User: The target is a DUF6894 family protein from Mesorhizobium sp. ES1-1.

Target sequence: MARYYFDYFDSEDVPIPDTDGADLPSFHAAKNEAVKALSGLAGDIRLNGRHRVLQFTIRDDGGRELCLVSLQLEVQPL

Starting antibody Fv, numbered sequentially along each chain: VH: QVQLQESGPGLVKPSQTLSLTCTVSAYLNLIVYLWNWIRQHPGKGLEWIGYIRGSENTNYNPSLKSRVTISRDTSKNQFSLKLSSVTAADTAVYYCARFGLRYPFDSWGQGTTLTVSS VL: DIQMTQSPSSLSASVGDRVTITCRASQNIGSYLAWYQQKPGKVPKPLIYSASRLQSGVPSRFSGSGSGTDFTLTISSLQPEDVATYFCHQAYSSPWTFGAGTKLELK

Structure prediction before any mutation:
């Protein structure tokens, strides 16, 4: 078990830091949780332009940024 | 849209433990959502009690921390509040609510009234 | 703990009036402020998040402004259905705290 922090970024909103964190069995589990959360959020996306990014930065208990998990939506006019 | 519904006794005697349950229409295991208890005293504002996260991490209002336990039962899609040693000051409407990413407290239950009466 | 001071505590206004409600945080909370509307006997309903962003389905006469410590909810032209109590809420740090509310009534 280790504590991981999931800082949220939405390209159309202010960043939301995770101040409390979540206890998870591994970094692999933390990545899977971020993917699961982004997949769930994707169903509620409304696009105010051609581009939207939803993202988590995963941090460890020492404050080290371990990875970014991103979901990008783009609508291109033809 | 997630739906939340509180259930509990309505009336509790002083010094007893209040036990409330919130039933949720979706699974509680997404760690990005916080599952909260909030109360509103008669004619007054809202007070945050605490939350439980999908990872089972809890965070409690320091003013209540010594008396509060929030737990979850994923098999029933429920999370629960226990508040020990209640007094008349704990009389309030109790809400369960989800703290969302875009909209803080984006889904609320209907509320359940607790009266503490001798 | 971050204290949220809301003013006025109550307010009477006429239909069509511009209404302004303020909220002051005891420390800088960036833009992590939300506004809620609560009608008698009803659950709180979100209006504004991130200080200035309108919740879906909220009429455009509602707006929010401010950052840091000073925040304002504005109703540009009061309607009868806007009679309610309004709360601000900081979403910056735990414990999350609410303003005491502003009760809005019709004259």
């Amino acid at each position: 078990m280790a504590r991981y922090y999931f800082d949220y970024f939405d390209s159309e909103d202010v960043p939301i830091p995770d101040t409390d964190g979540a206890d998870l069995p591994s970094f692999h589990a933390a990545k899977n949780e971020a993917v699961k959360a982004l997949s769930g959020l994707a169903g509620d996306i409304r696009l105010n332009g051609r581009h939207r990014v939803l993202q988590f930065t995963i941090r460890d208990d020492g404050g080290r940024e371990l990875c970014l998990v991103s979901l990008q939506l783009e609508v291109q006019p033809l | 849209q997630v739906q939340l519904q509180e259930s509990g006794p309505g009336l509790v005697k002083p010094s007893q433990t209040l036990s409330l349950t919130c039933t949720v229409s979706a699974y509680l295991n997404l760690i990005v959502y916080l599952w909260n208890w909030i109360r509103q005293h008669p004619g007054k504002g809202l007070e945050w009690i605490g939350y439980i996260r999908g990872s089972e991490n809890t965070n409690y209002n320091p003013s209540l921390k010594s008396r509060v336990t929030i737990s979850r039962d994923t098999s029933k899609n429920q999370f629960s509040l226990k508040l020990s040693s209640v007094t008349a000051a704990d009389t309030a409407v109790y809400y369960c609510a989800r703290f969302g990413l875009r909209y803080p407290f984006d889904s609320w239950g209907q509320g359940t009234t607790l009266t503490v009466s001798s | 703990d971050i204290q949220m001071t809301q003013s006025p505590s109550s307010l009477s206004a006429s239909v069509g009036d511009r209404v302004t409600i303020t909220c002051r945080a005891s420390q800088n909370i960036g833009s992590y402020l939300a506004w809620y509307q609560q009608k008698p006997g009803k659950v709180p309903k979100p209006l504004i998040y991130s200080a200035s962003r309108l919740q879906s389905g909220v009429p455009s006469r509602f707006s929010g402004s401010g950052s840091g410590t000073d925040f304002t909810l504005t109703i540009s032209s009061l309607q009868p259905e806007d009679v309610a109590t309004y709360f601000c809420h900081q979403a910056y740090s735990s414990p999350w705290t609410f303003g005491a509310g502003t009760k809005l009534e019709l004259k």

Expert: All structures and binding effects here are computed predictions, not measurements.

User: Does the VH R53D candidate bind more tightly or more loosely than the starting design?

Expert: More loosely, by prediction. VH Arg53 forms a salt bridge with the target's Asp18 and hydrogen-bonds to its Gly21 backbone. With aspartate, the binder cannot be placed reliably, perhaps because like charges repel.

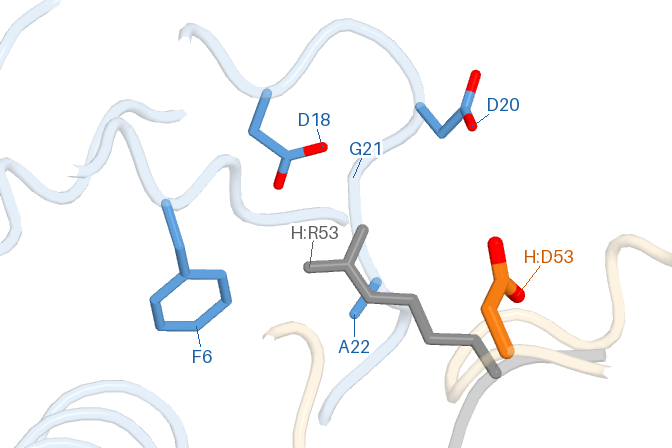
VH R53D near target Asp18, Asp20 and Gly21, with the old side chain gray, the new orange and target residues blue. Dashes in these pictures mark polar contacts in a single prediction; only those that persist from model to model count as bonds in the text.

User: With VH N29E, does the binder become less sticky?

Expert: Yes, it is predicted to be less sticky. VH Asn29 only brushes the target's Glu33 and Lys36, and glutamate leaves the pose uncertain. Such faint contacts don't explain the loss.

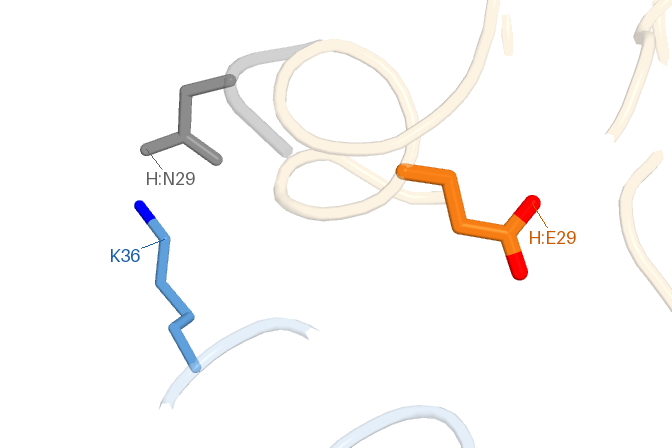
VH N29E near target Lys36, with the variant laid onto the earlier pose.

User: Does VH Y51N make binding less effective?

Expert: No, far more effective in the model, so this becomes the running best. VH Tyr51 packs against and hydrogen-bonds to the target's Asp20, which asparagine merely grazes. The smaller residue may let the binder resettle: VH Asn59 now hydrogen-bonds to Asp20, and VH Tyr27 to target Asp44.

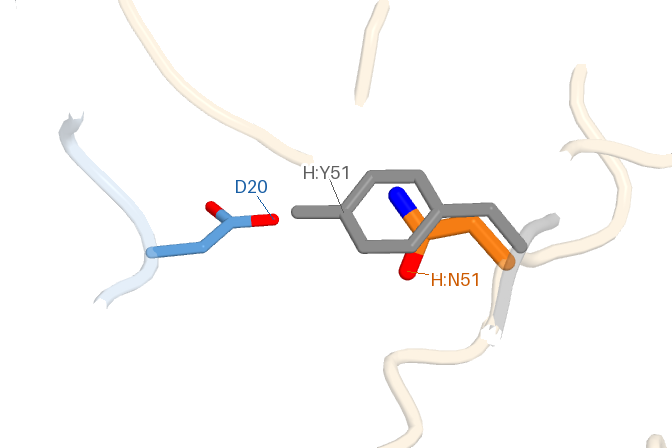
VH Y51N beside target Asp20.

User: Does VH L101R improve binding, or is it a liability?

Expert: It's a large predicted liability. VH Leu101, in CDR-H3, rests on the target's Tyr8, Leu41 and Phe56 and shares a backbone hydrogen bond with its Ile16. Arginine keeps only Tyr8, so lost hydrophobic packing probably goes uncompensated here.

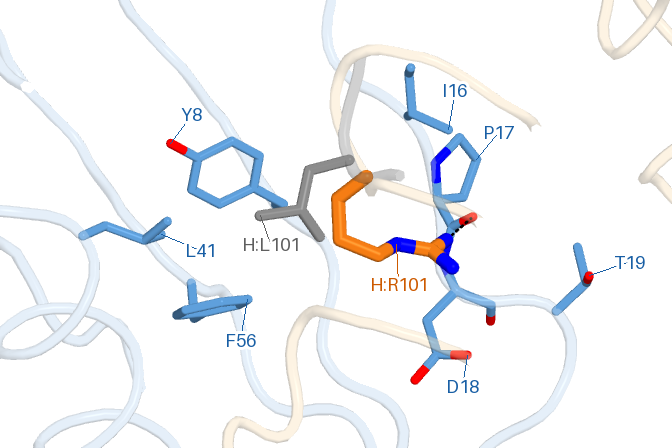
VH L101R with target Tyr8, Ile16, Leu41 and Phe56.

User: Pick the word for binding with VH P104I: stronger or weaker?

Expert: Much weaker, as modelled. VH Pro104 sits against the target's Ile16, while isoleucine finds no lasting contact. VH Tyr103 picks up Ile16 but VH Phe99 loses it, suggesting the proline supports this arrangement of the loop.

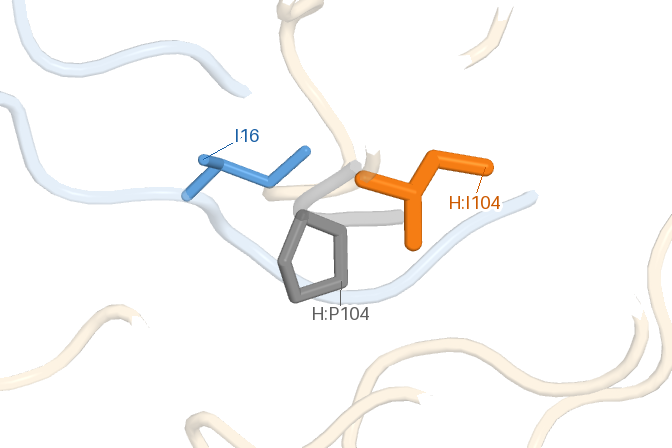
VH P104I near target Ile16.

User: Does VH N29V bind more tightly or more loosely than the running best?

Expert: Far more loosely, by prediction. Both residues just skim the target's Lys36, but VH Tyr27 loses target Asp44 and VH Leu101 loses target Phe56. Since glutamate also fares poorly, asparagine may help shape CDR-H1.

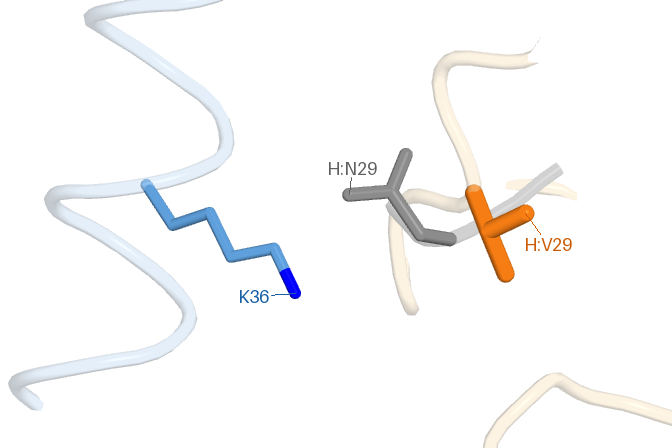
VH N29V near target Lys36.

User: With VH R53H and VL Y92R together, is the binder less sticky?

Expert: Yes, much less in the prediction, which finds no reliable pose. VH Arg53 bridges to the target's Asp18, whereas VL Tyr92 hardly reaches its Thr19. Losing the arginine is a plausible cause, but the swaps aren't separated.

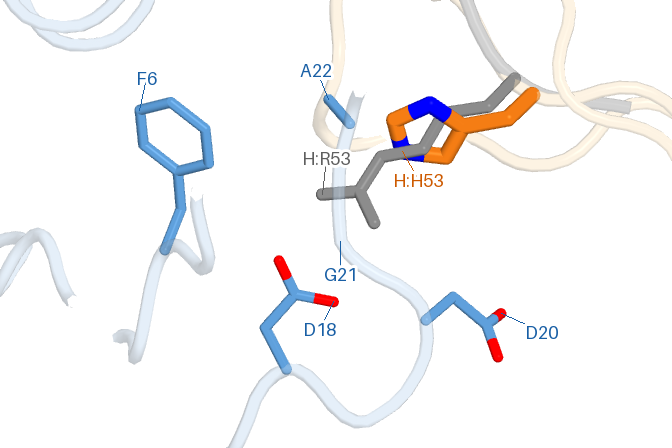
VH R53H near target Asp18, Asp20 and Gly21.

User: Do VH L34R and VH L101R together make binding less effective?

Expert: No, predicted binding is more effective, and the pair joins the running best. VH Leu34 scarcely meets the target's Asp20, but arginine forms salt bridges with both Asp18 and Asp20. VH Arg101 hydrogen-bonds to target Tyr8 and retains leucine's packing on Tyr8 and Leu41, though not Phe56. Because L101R alone fares badly, the new salt bridges likely tip the balance.

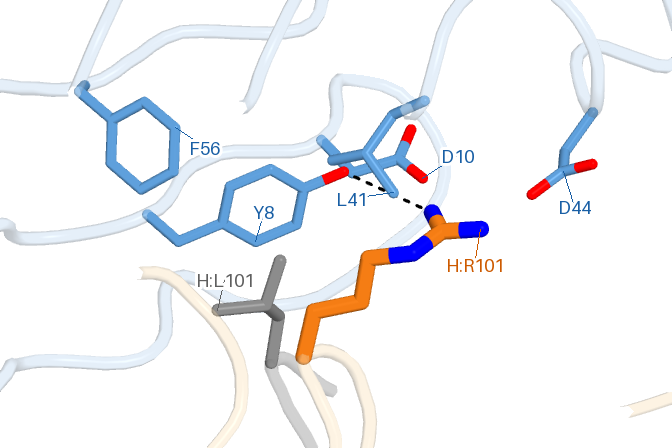
VH L101R with target Tyr8, Leu41 and Phe56.

User: Is VH I31Y an improvement or a liability?

Expert: A major liability, as computed. VH Ile31 lies against the target's Phe6 and Glu33. Tyrosine leaves Phe6 for the helix bearing Glu33, Lys36 and Ala37, and neighbouring VH residues lose contacts. The ring may be too bulky.

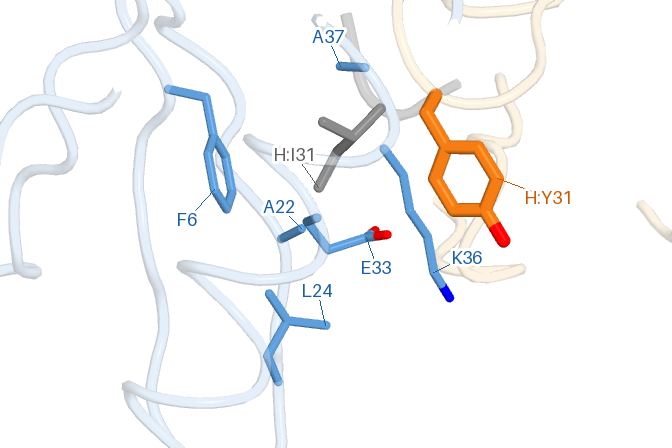
VH I31Y among target Phe6, Glu33, Lys36 and Ala37.

User: Stronger or weaker with VL S94T?

Expert: Neither; predicted binding is about equal, and the swap isn't kept. VL Ser94 has no consistent contact and threonine only grazes the target's Asp20, so the extra methyl seems to matter little.

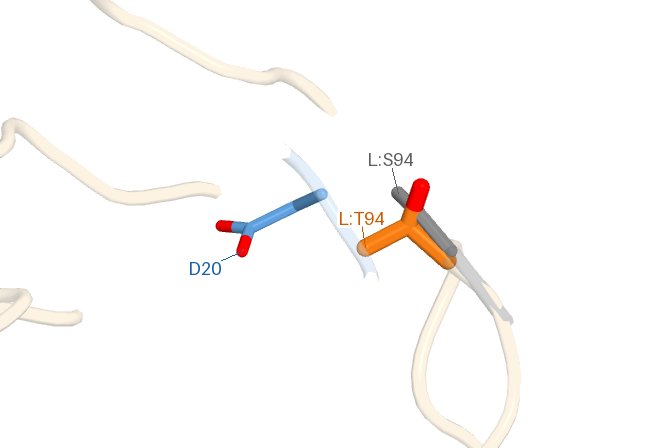
VL S94T near target Asp20.

User: On the present running best, does VH P104I bind more tightly or more loosely?

Expert: More tightly in this prediction, and it is carried forward. Neither proline nor isoleucine holds a target contact here, while VH Tyr103 gains packing on target Ile16 and a hydrogen bond to the Thr19 backbone. Unlike before, the proline has no Ile16 contact to lose, which may explain the reversal.

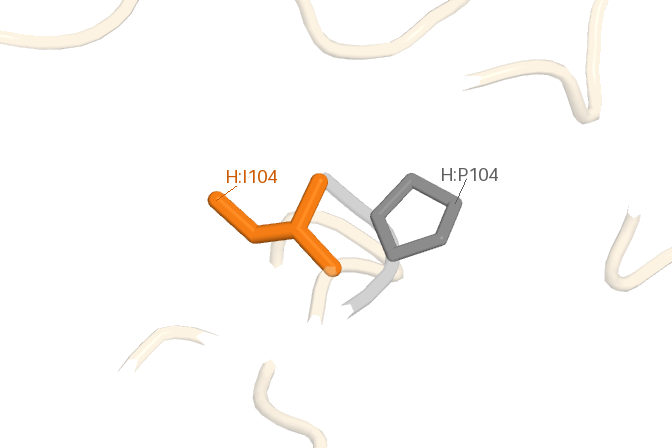
VH P104I, with no target residue close enough to draw.

User: Does VH Y33R make the binder less sticky?

Expert: Yes, less sticky in the model. Tyrosine and arginine alike sit at the fringe of the target's Leu41 and Asp44. No salt bridge forms, and the contacts leave the decline unexplained.

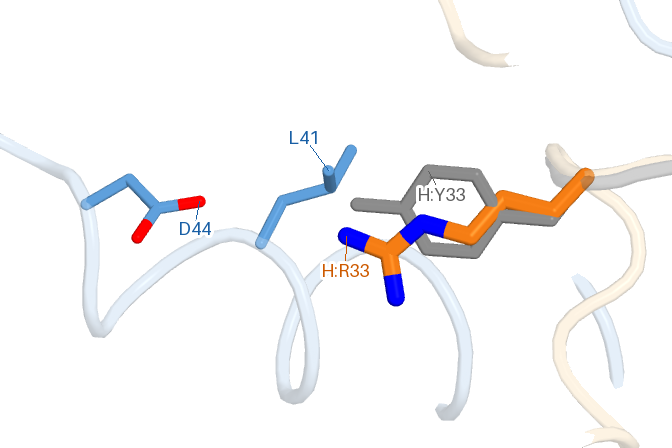
VH Y33R near target Leu41 and Asp44.

User: Does VH Y103T make binding less effective?

Expert: Yes, less effective by prediction. VH Tyr103 covers the target's Ile16 and Thr19 and hydrogen-bonds to the Thr19 backbone. Threonine keeps only Ile16, probably lacking the reach, and VL hydrogen bonds to the same target loop vanish too.

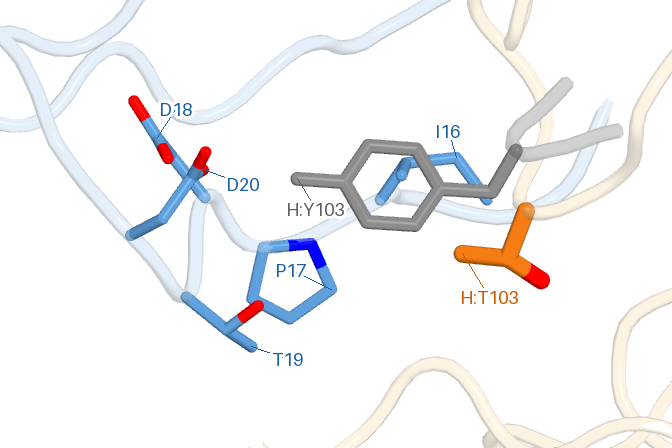
VH Y103T beside target Ile16 and Thr19.

User: Do VH N57K and VL Y32E together improve binding, or are they a liability?

Expert: They're a large predicted liability, and the pose changes. VH Asn57 hydrogen-bonds to the target's Asp23, while lysine makes no stable contact. VL Tyr32 rests on target Pro17 and Thr19, while glutamate pairs with target Arg46 instead. Either swap could be responsible.

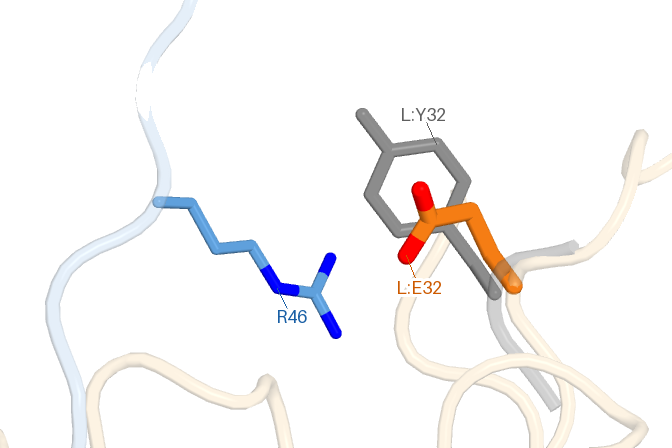
VL Y32E near target Arg46, with the old binder laid onto the new pose.

User: Stronger or weaker with VL S50P?

Expert: Weaker, as modelled. VL Ser50 brushes the target's Val14 and Ile16. Proline packs against Val14, but VL Tyr32 loses its hydrogen bond to target Pro17 and VH Tyr103 its packing on Thr19. The rigid ring may disturb its neighbours.

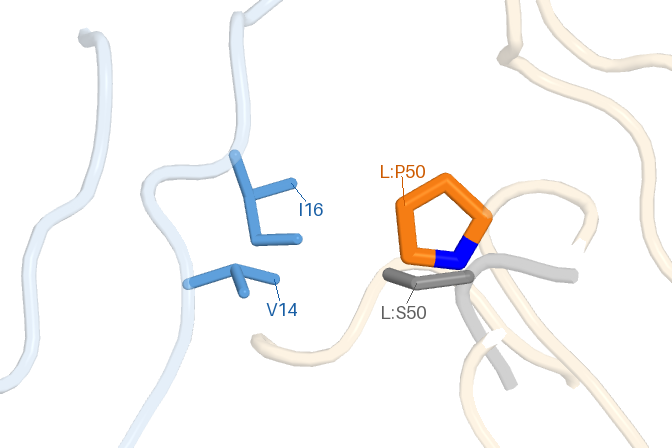
VL S50P beside target Val14 and Ile16.

User: Is binding tighter or looser with VH R53Y plus VH S55K?

Expert: Far looser, by prediction. Tyrosine keeps the hydrogen bond to the target's Gly21 backbone but gives up arginine's salt bridges to Asp18 and Asp20. VH Ser55 grazes target Ala22 and Leu24, and lysine settles on nothing. The lost bridges are a likely cause, though neither swap is isolated.

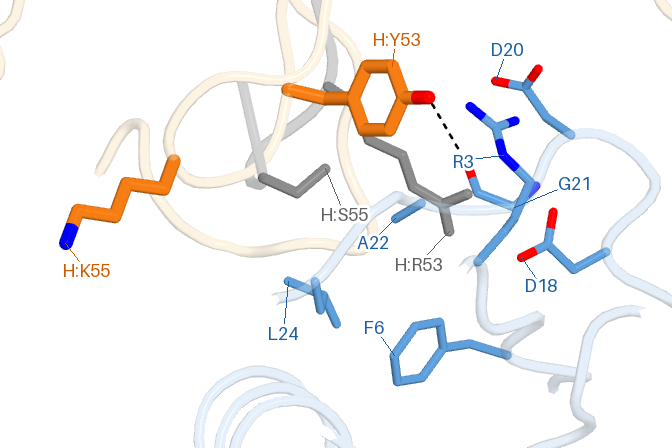
VH R53Y and S55K near target Asp18, Asp20, Gly21, Ala22 and Leu24.

User: With VH I31G and VL Y92M, is the binder less sticky?

Expert: Yes, it is expected to be much less sticky. VH Ile31 nestles against the target's Phe6, Ala22 and Glu33, whereas glycine only skims Glu33 and Ala37. At VL position 92, both residues just brush target Thr19. Lost packing may be the cause, but the swaps come together.

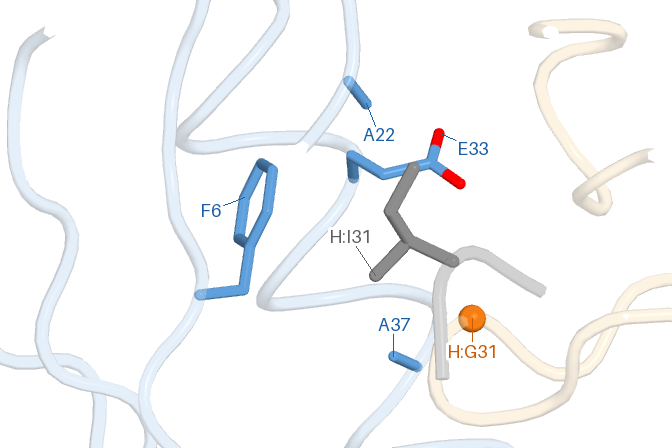
VH I31G near target Phe6, Ala22, Glu33 and Ala37.

User: Does VL A91S make binding less effective?

Expert: No, about equally effective in the prediction, so alanine stays. Both residues hydrogen-bond to the target's Thr19 through their own backbone, which probably makes the side chain secondary.

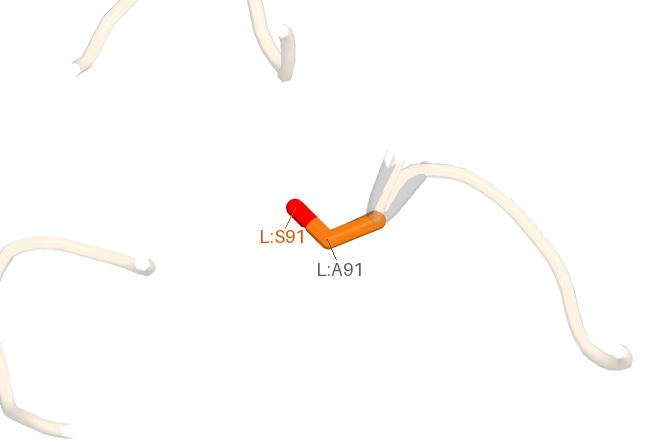
VL A91S, with no target residue close enough to draw.

User: Which design is best overall?

Expert: The one with VH L34R, Y51N, L101R and P104I, and VL unchanged. It has a confidently modelled interface and is predicted to bind far better than the start.

Final sequence: VH: QVQLQESGPGLVKPSQTLSLTCTVSAYLNLIVYRWNWIRQHPGKGLEWIGNIRGSENTNYNPSLKSRVTISRDTSKNQFSLKLSSVTAADTAVYYCARFGRRYIFDSWGQGTTLTVSS VL: DIQMTQSPSSLSASVGDRVTITCRASQNIGSYLAWYQQKPGKVPKPLIYSASRLQSGVPSRFSGSGSGTDFTLTISSLQPEDVATYFCHQAYSSPWTFGAGTKLELK

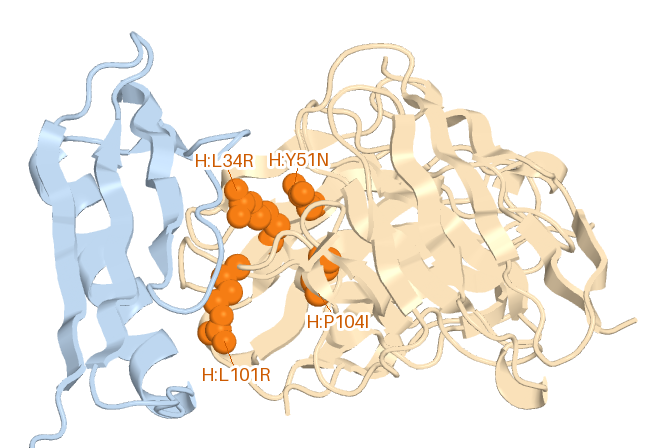
The final complex, with the target pale blue, the binder pale orange and the changed side chains as orange spheres.

User: What does this target want from a binder?

Expert: The predictions favor positive charge facing the target's Asp18 and Asp20, supplied by VH Arg34 and Arg53, with a small asparagine rather than tyrosine at VH position 51. They favor medium-sized aliphatic side chains, VH Ile31 and Val32, against the target's Phe6, Ala37, Leu41 and Phe56. VH Tyr103 and VL Tyr32 provide rings and hydrogen bonds along the target's Ile16 to Thr19 loop. VH Asn57 hydrogen-bonds to target Asp23, while VH Arg102 and VL Arg53 pair with target Asp13.

They disfavor replacing VH Arg53 or Asn29, enlarging VH Ile31, shortening VH Tyr103, and putting arginine at VH 33 or proline at VL 50. Context matters too: VH Arg101 is favored only alongside VH Arg34, and VH Ile104 only once both are present.